The starting design was a 76-residue minibinder modelled against a DinB-like domain-containing protein from Bacillales. All structures and outcomes here came from computer prediction, and none was confirmed by experiment.

Target: MSEQKRKILEHYEQSIAWASGLRVLTEEQWRTPIAEGKWTIAEIIGHLHPWDEFVVSQRLPYLFKNAPLPKGPNAEDINQQAAAISRKRTKEDTISEFVAGRRKLITAIEQLEDELWTQTFRIGQTELSLFSYFSSLAEHDEHHFGQIRQICHARS

Starting binder: SLEEILEEFVEEIKEDFPDGILLFEKKLEQFLKRKNIKPSFKVDEKMVDDVLDKFGLEDDDLAEIFLKSVKKFLKK

In silico complex, binder last:
Amino acid sequence: MSEQKRKILEHYEQSIAWASGLRVLTEEQWRTPIAEGKWTIAEIIGHLHPWDEFVVSQRLPYLFKNAPLPKGPNAEDINQQAAAISRKRTKEDTISEFVAGRRKLITAIEQLEDELWTQTFRIGQTELSLFSYFSSLAEHDEHHFGQIRQICHARS
Amino acid sequence: SLEEILEEFVEEIKEDFPDGILLFEKKLEQFLKRKNIKPSFKVDEKMVDDVLDKFGLEDDDLAEIFLKSVKKFLKK
């Protein structure tokens, strides 16, 4: 297993463990906006799930093909829909869906042949490797995890 | 102007949906390198908000990411 692949898998395993720990939050904390007028913790976690599904179904199978990548839905619509769903679902259901979906992503990453980690591909005008691709997704994760940590730390 | 350059980036991002949102920081990094952006350029929250609003991308989290990424690239 390449060192790059191992580092990416480590992020996703750690994210599962970290998100699972959010089960200890009270319902009030879970529904607390990270700032006035912003998403709640529930909405932040909820919106990550459809993106993991998009990566598994609409990107990984196609990145190294000689064909156009499938067009995806509008990102704003995905985020708004996922946030709305999280407002109606329980904390347990939201966290469990995230964990299950991210385990599917881990499985898909594990199945990527080590040879692919030395290759590049393009998405639009951006040249990427698997490592830079997943590192960018991990940075998006860490942005949101940081928002949640700040509000949880400030309260304690 | 930096604002005009950032408007061009947002246009590029909209063409790359939904990957533009997932890969925002990486796409911005490569875009700014292509545009030979100088460290003397200044960016603030209002500029970023105005650019995103112009293209219908009203998302405070995206605005925060955008501002942070531009500042990080300008290297201070």

The binder rested on the target mainly through its second and fourth helices. On helix 2, Pro18, Leu22 and Leu23 covered a hydrophobic patch that included the target's Trp51, Phe54, Ile123, Tyr133 and Leu137, with polar contacts alongside. Helix 4 lay against the target's Lys38, His143, His144 and Gln147. Each step mutated the template, meaning the best design up to that point.

## Step 1: R34A

R34A scored below the template. Arg34, on helix 2, had only grazed the target's Gln125, and with alanine there the binder could not be placed reliably. So faint a contact hardly explains the loss.

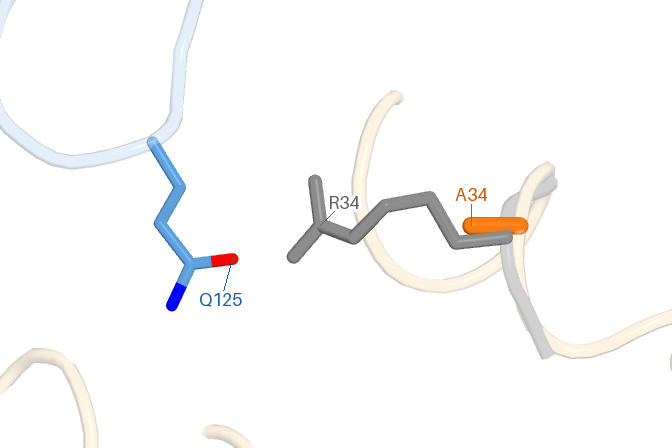
R34A near target Gln125, overlaid on the template's pose, with the old side chain gray, the new one orange and target residues blue. Here and below, any dashes link polar atoms that lie close in one sampled model; the text goes by what most predictions agree on, which may be fewer bonds.

## Step 2: R34K

With R34K, predicted affinity fell. Lysine kept the positive charge near the target's Gln125, yet the pose was again uncertain, suggesting that charge alone was not what arginine supplied.

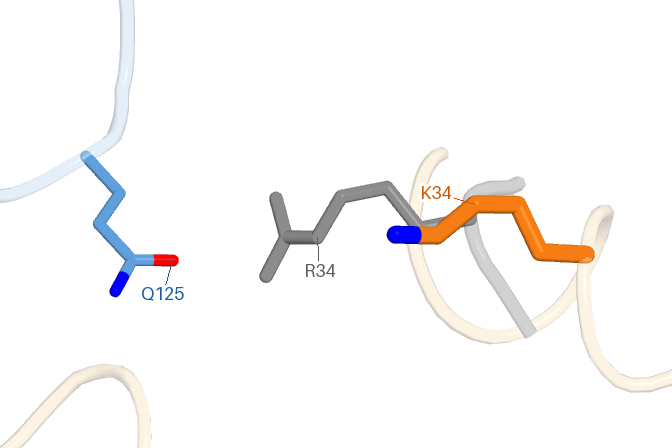
R34K beside target Gln125.

## Step 3: E12D + D19N + Q30R

E12D + D19N + Q30R weakened the modelled interaction. In the template, Glu12 on helix 1 brushed the target's Gln125, Asp19 formed a salt bridge with target Arg59, and Gln30 hydrogen-bonded to the backbone of target Glu127. Neutral asparagine cannot make that salt bridge, but the variant had no dependable pose, and any of the three changes could have been responsible.

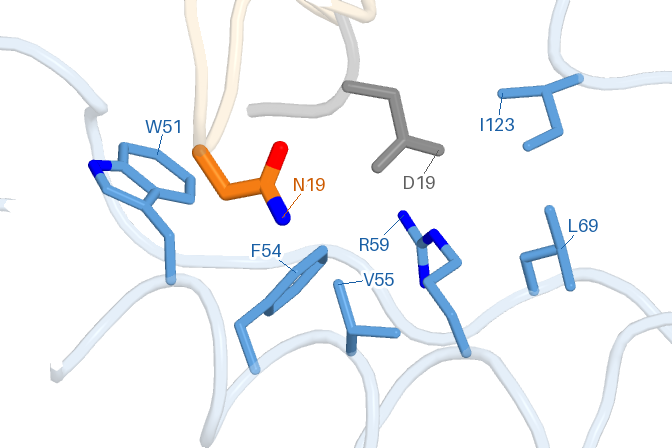
D19N overlaid on the template's pose, near target Phe54, Arg59 and Ile123.

## Step 4: R34Y

R34Y was predicted to destabilize the complex, and left the binder's position unresolved. Small, positively charged and aromatic replacements had now all fared worse than Arg34, for reasons its light touch on target Gln125 did not reveal.

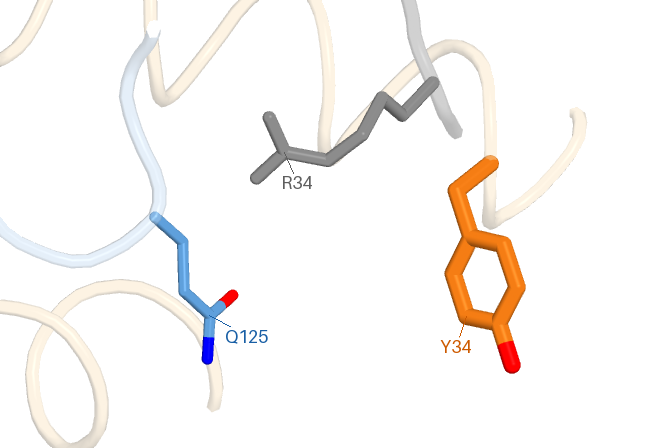
R34Y beside target Gln125.

## Step 5: D19Q + K27F + D59R

D19Q + K27F + D59R scored level with the template, which was kept. Gln19 gave up the salt bridge to target Arg59, instead lying against the target's Trp51 and Phe54 and hydrogen-bonding to Tyr133. Phe27 traded lysine's hydrogen bonds for packing on the target's Ile123, Thr126 and Leu128. In a binder loop, D59R removed a negative charge close to target Glu76, though the arginine only skimmed target Gly37. Gains and losses may have cancelled.

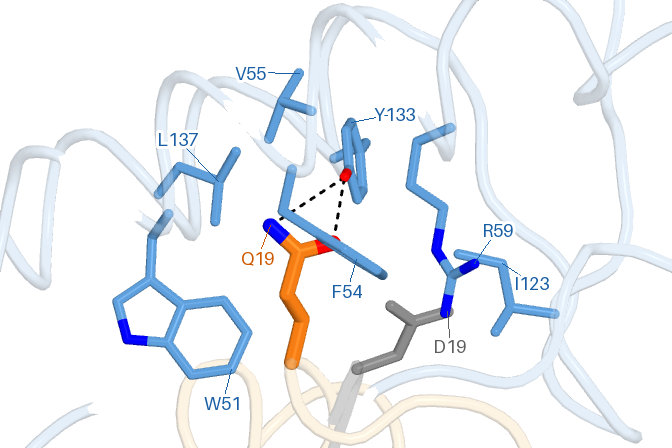
D19Q among target Trp51, Phe54, Arg59 and Tyr133.

## Step 6: D19I

Predicted affinity was lower with D19I, and no clear pose emerged. Isoleucine might seem a good neighbor for the target's Ile123, but it offers nothing to the charge of target Arg59, which probably mattered more.

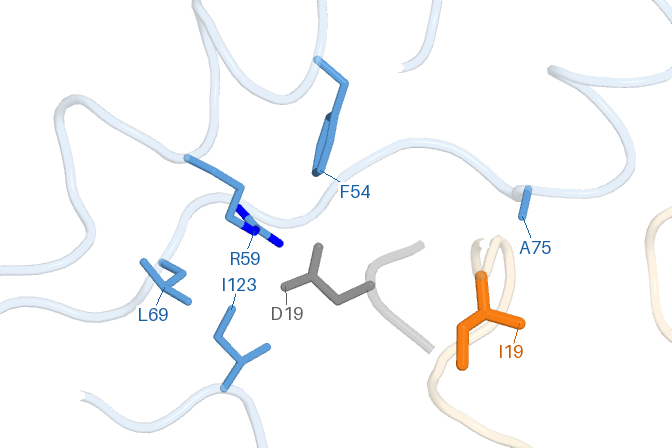
D19I overlaid on the template's pose, near target Phe54, Arg59 and Ile123.

## Step 7: E12A

The modelled interaction got weaker with E12A. Glu12 had been at the very edge of the interface, by the target's Gln125, yet trimming it left the docking ambiguous. The contacts gave no clear reason.

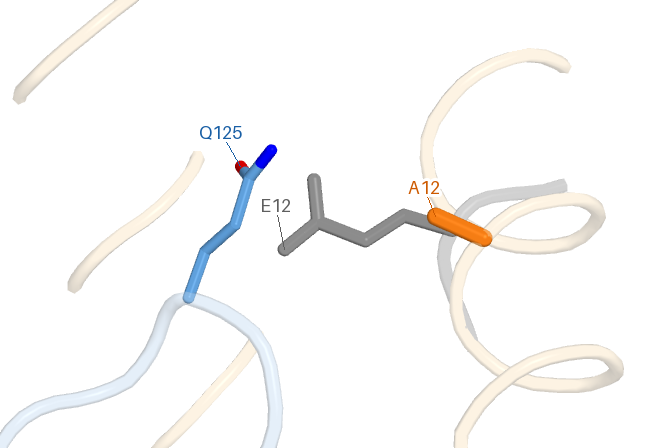
E12A beside target Gln125.

## Step 8: D19Q

On its own, D19Q scored below the template. Glutamine is polar but cannot form a salt bridge with target Arg59, and this time the binder found no reliable placement. That suggests K27F, D59R or both had compensated for it in step 5.

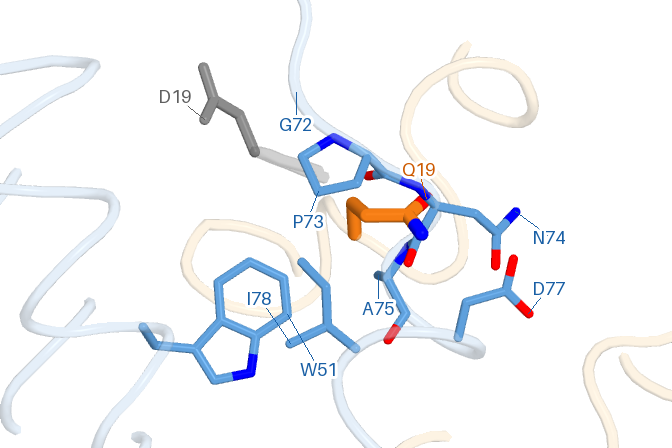
D19Q overlaid on the template's pose, near target Trp51, Gly72 and Ala75.

## Step 9: D59N + D61Y + E64D

D59N + D61Y + E64D left predicted affinity about the same, and was not carried forward. Asn59 removed the like-charge pairing with target Glu76 but made no lasting contact. On helix 4, Tyr61 lay against the target's His140 and His143, where Asp61 had touched His144. Both Tyr61 and the shortened Asp64 lacked their predecessors' hydrogen bonds to target Gln147, so aromatic packing may simply have offset lost polar contacts.

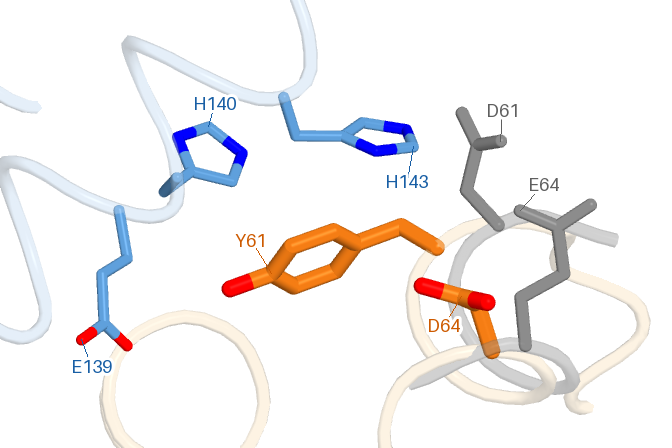
D61Y and E64D near target Glu139, His140 and His143, with the template overlaid on the variant's pose.

## Step 10: E12N + Q30T + E64T

Predicted affinity fell with E12N + Q30T + E64T, and the pose became uncertain. Threonine may be too short to reproduce the hydrogen bonds from Gln30 to the target's Glu127 backbone and from Glu64 to target Gln147, and it is a poor helix former. Glu12 changed too, so no single cause could be assigned.

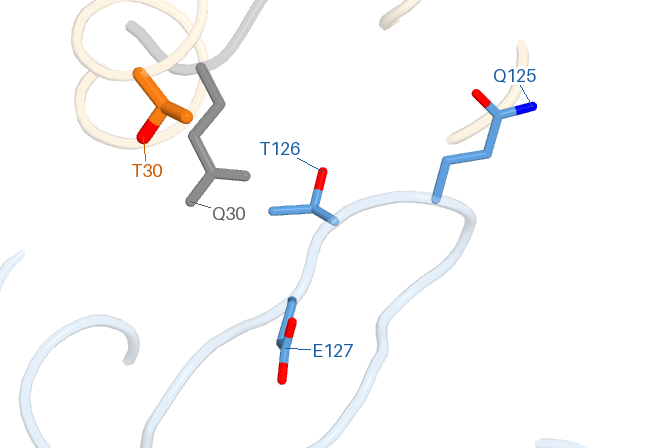
Q30T beside target Gln125, Thr126 and Glu127.

## Step 11: L22H + D61L + I65A

L22H + D61L + I65A was predicted to destabilize the complex. It put a polar ring where Leu22 had nestled against the target's Trp51 and Leu137, removed Asp61's means of hydrogen-bonding to target Gln147, and shrank the side chain covering target His143. Disturbing both contact helices at once may explain why no convincing pose remained.

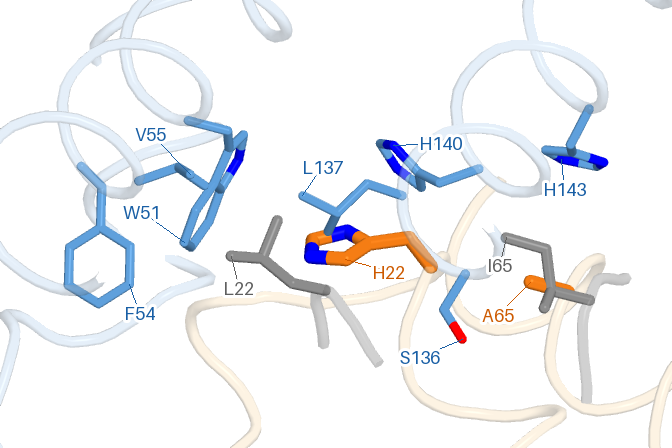
L22H and I65A overlaid on the template's pose, near target Trp51, Leu137, His140 and His143.

## Step 12: P18V + D19F + D61S

P18V + D19F + D61S scored below the template, without a trustworthy pose. Pro18 had fitted against the target's Trp51, Phe54 and Gly72, while Asp19 and Asp61 had engaged target Arg59 and Gln147. The missing salt bridge was a plausible contributor, though the three effects could not be separated.

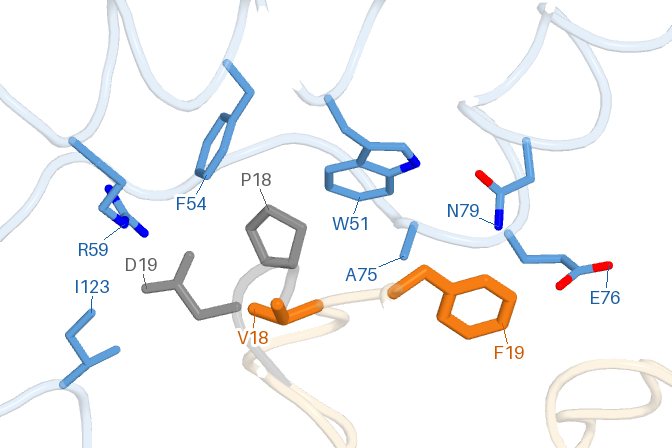
P18V and D19F overlaid on the template's pose, near target Trp51, Phe54 and Arg59.

## Step 13: Q30D

With Q30D, predicted affinity rose, and this variant became the template. Gln30 had rested on target Thr126 and hydrogen-bonded to the Glu127 backbone, whereas the shorter aspartate hardly reached either. Elsewhere, the binder's Pro18, Asp59 and Asp61 gained packing on the target's Ala75, Glu76 and Trp39 respectively, while Asp60 lost its salt bridge to target Lys38. The benefit may have come from a small resettling of the binder, since the local contacts did not account for it.

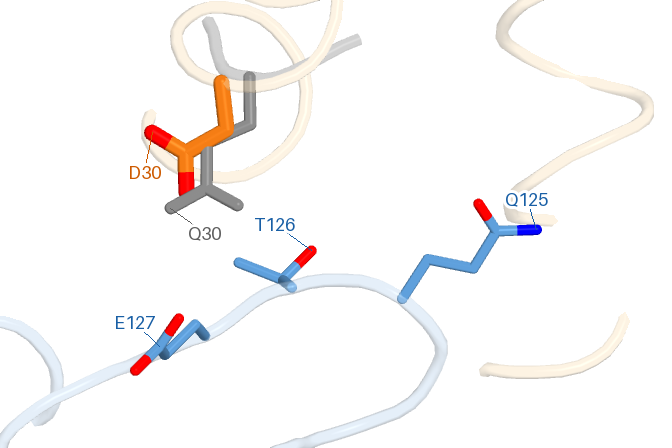
Q30D beside target Gln125, Thr126 and Glu127.

## Step 14: E12L + L23F + E58F

E12L + L23F + E58F scored far below the new template. Glu12 had by now been packing on target Gln125, Leu23 sat against the target's Ile123 and Tyr133, and Glu58, in the loop, just reached target Glu76. Phenylalanine may have crowded the site at position 23, but with three changes and no reliable pose, that remained a guess.

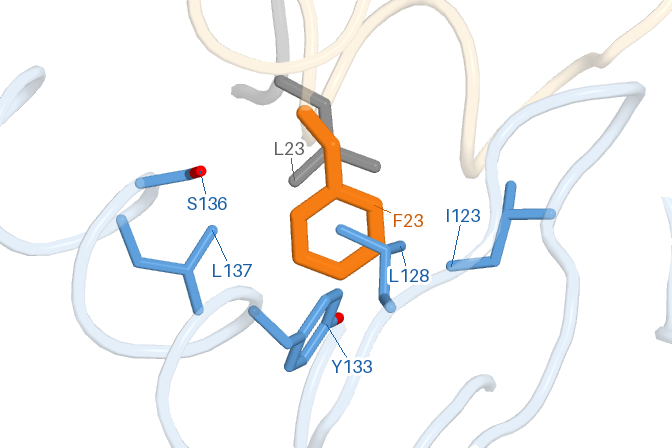
L23F overlaid on the template's pose, near target Ile123, Leu128 and Tyr133.

## Step 15: F24I + D60Q + I65M

F24I + D60Q + I65M made the modelled interaction much stronger, and all three mutations entered the template. Asp60 had lacked a steady partner, while the longer, neutral Gln60 lay along target Lys38 and hydrogen-bonded to the Trp39 backbone. Met65 covered the target's His140 and His143 as isoleucine had, perhaps fitting them better with its flexible side chain, and the binder's Asp61 gained packing on His140. Position 24 had no persistent target contact before or after. The gain could not be credited to any one mutation.

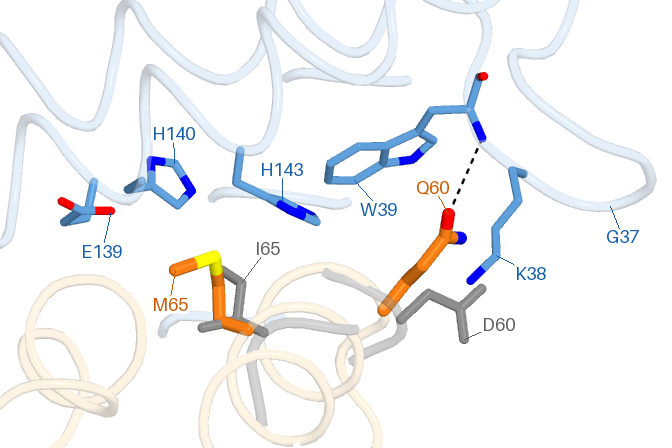
D60Q and I65M near target Lys38, Trp39, His140 and His143.

## Step 16: K27Q

K27Q sharply lowered predicted affinity. Lys27 had hydrogen-bonded to the target's Ile123 backbone and to Thr126, but glutamine only grazed Thr126. The binder shifted, and despite new contacts from its Asp16 and Phe17, it lost the salt bridge from Asp19 to target Arg59. Lysine's reach probably helped hold helix 2 in place, a job that phenylalanine's packing may have partly done in step 5.

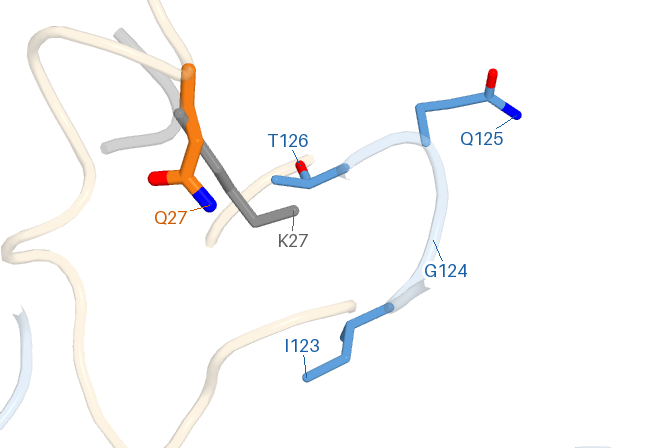
K27Q beside target Ile123, Gly124, Gln125 and Thr126.

## The final design

The best design came from step 15 and carried F24I + Q30D + D60Q + I65M. It scored far above the start, with a confidently predicted interface.

Final binder: SLEEILEEFVEEIKEDFPDGILLIEKKLEDFLKRKNIKPSFKVDEKMVDDVLDKFGLEDQDLAEMFLKSVKKFLKK

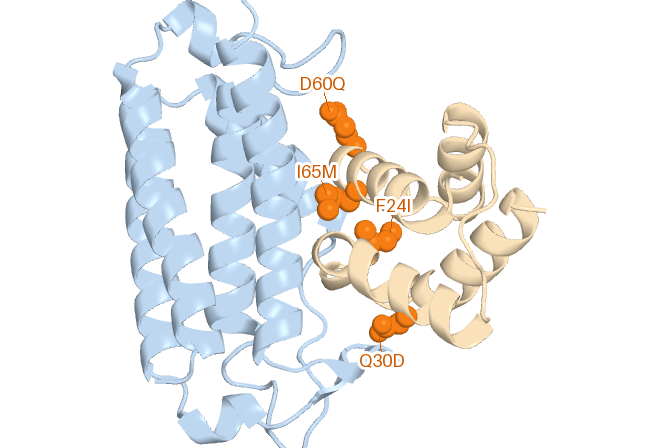
The final complex, with the target pale blue, the binder pale orange and the side chains that differ from the start as orange spheres.

On helix 2, the predictions favored nonpolar Pro18, Ile21, Leu22 and Leu23 over the target's hydrophobic patch around Trp51, Phe54 and Ile123. Flanking them, they favored acidic Asp19 facing target Arg59, long Lys27 reaching target Ile123 and Thr126, and aspartate over glutamine at position 30.

On helix 4, the favored arrangement was largely polar. Gln60 bonded to the target's Trp39 backbone, Asp61 to target His47, His140 and His144, and Glu64 to target Lys38, His143 and Gln147. Lys68 paired with target Glu139, and Met65 supplied nonpolar cover for target His140 and His143.

The predictions argued against removing the charge at binder position 19 without compensation, putting glutamine at 27, or replacing Arg34 or Glu12, however peripheral they looked. Histidine at 22, phenylalanine at 23 and alanine at 65 also appeared unfavorable, though each was tried only alongside other mutations.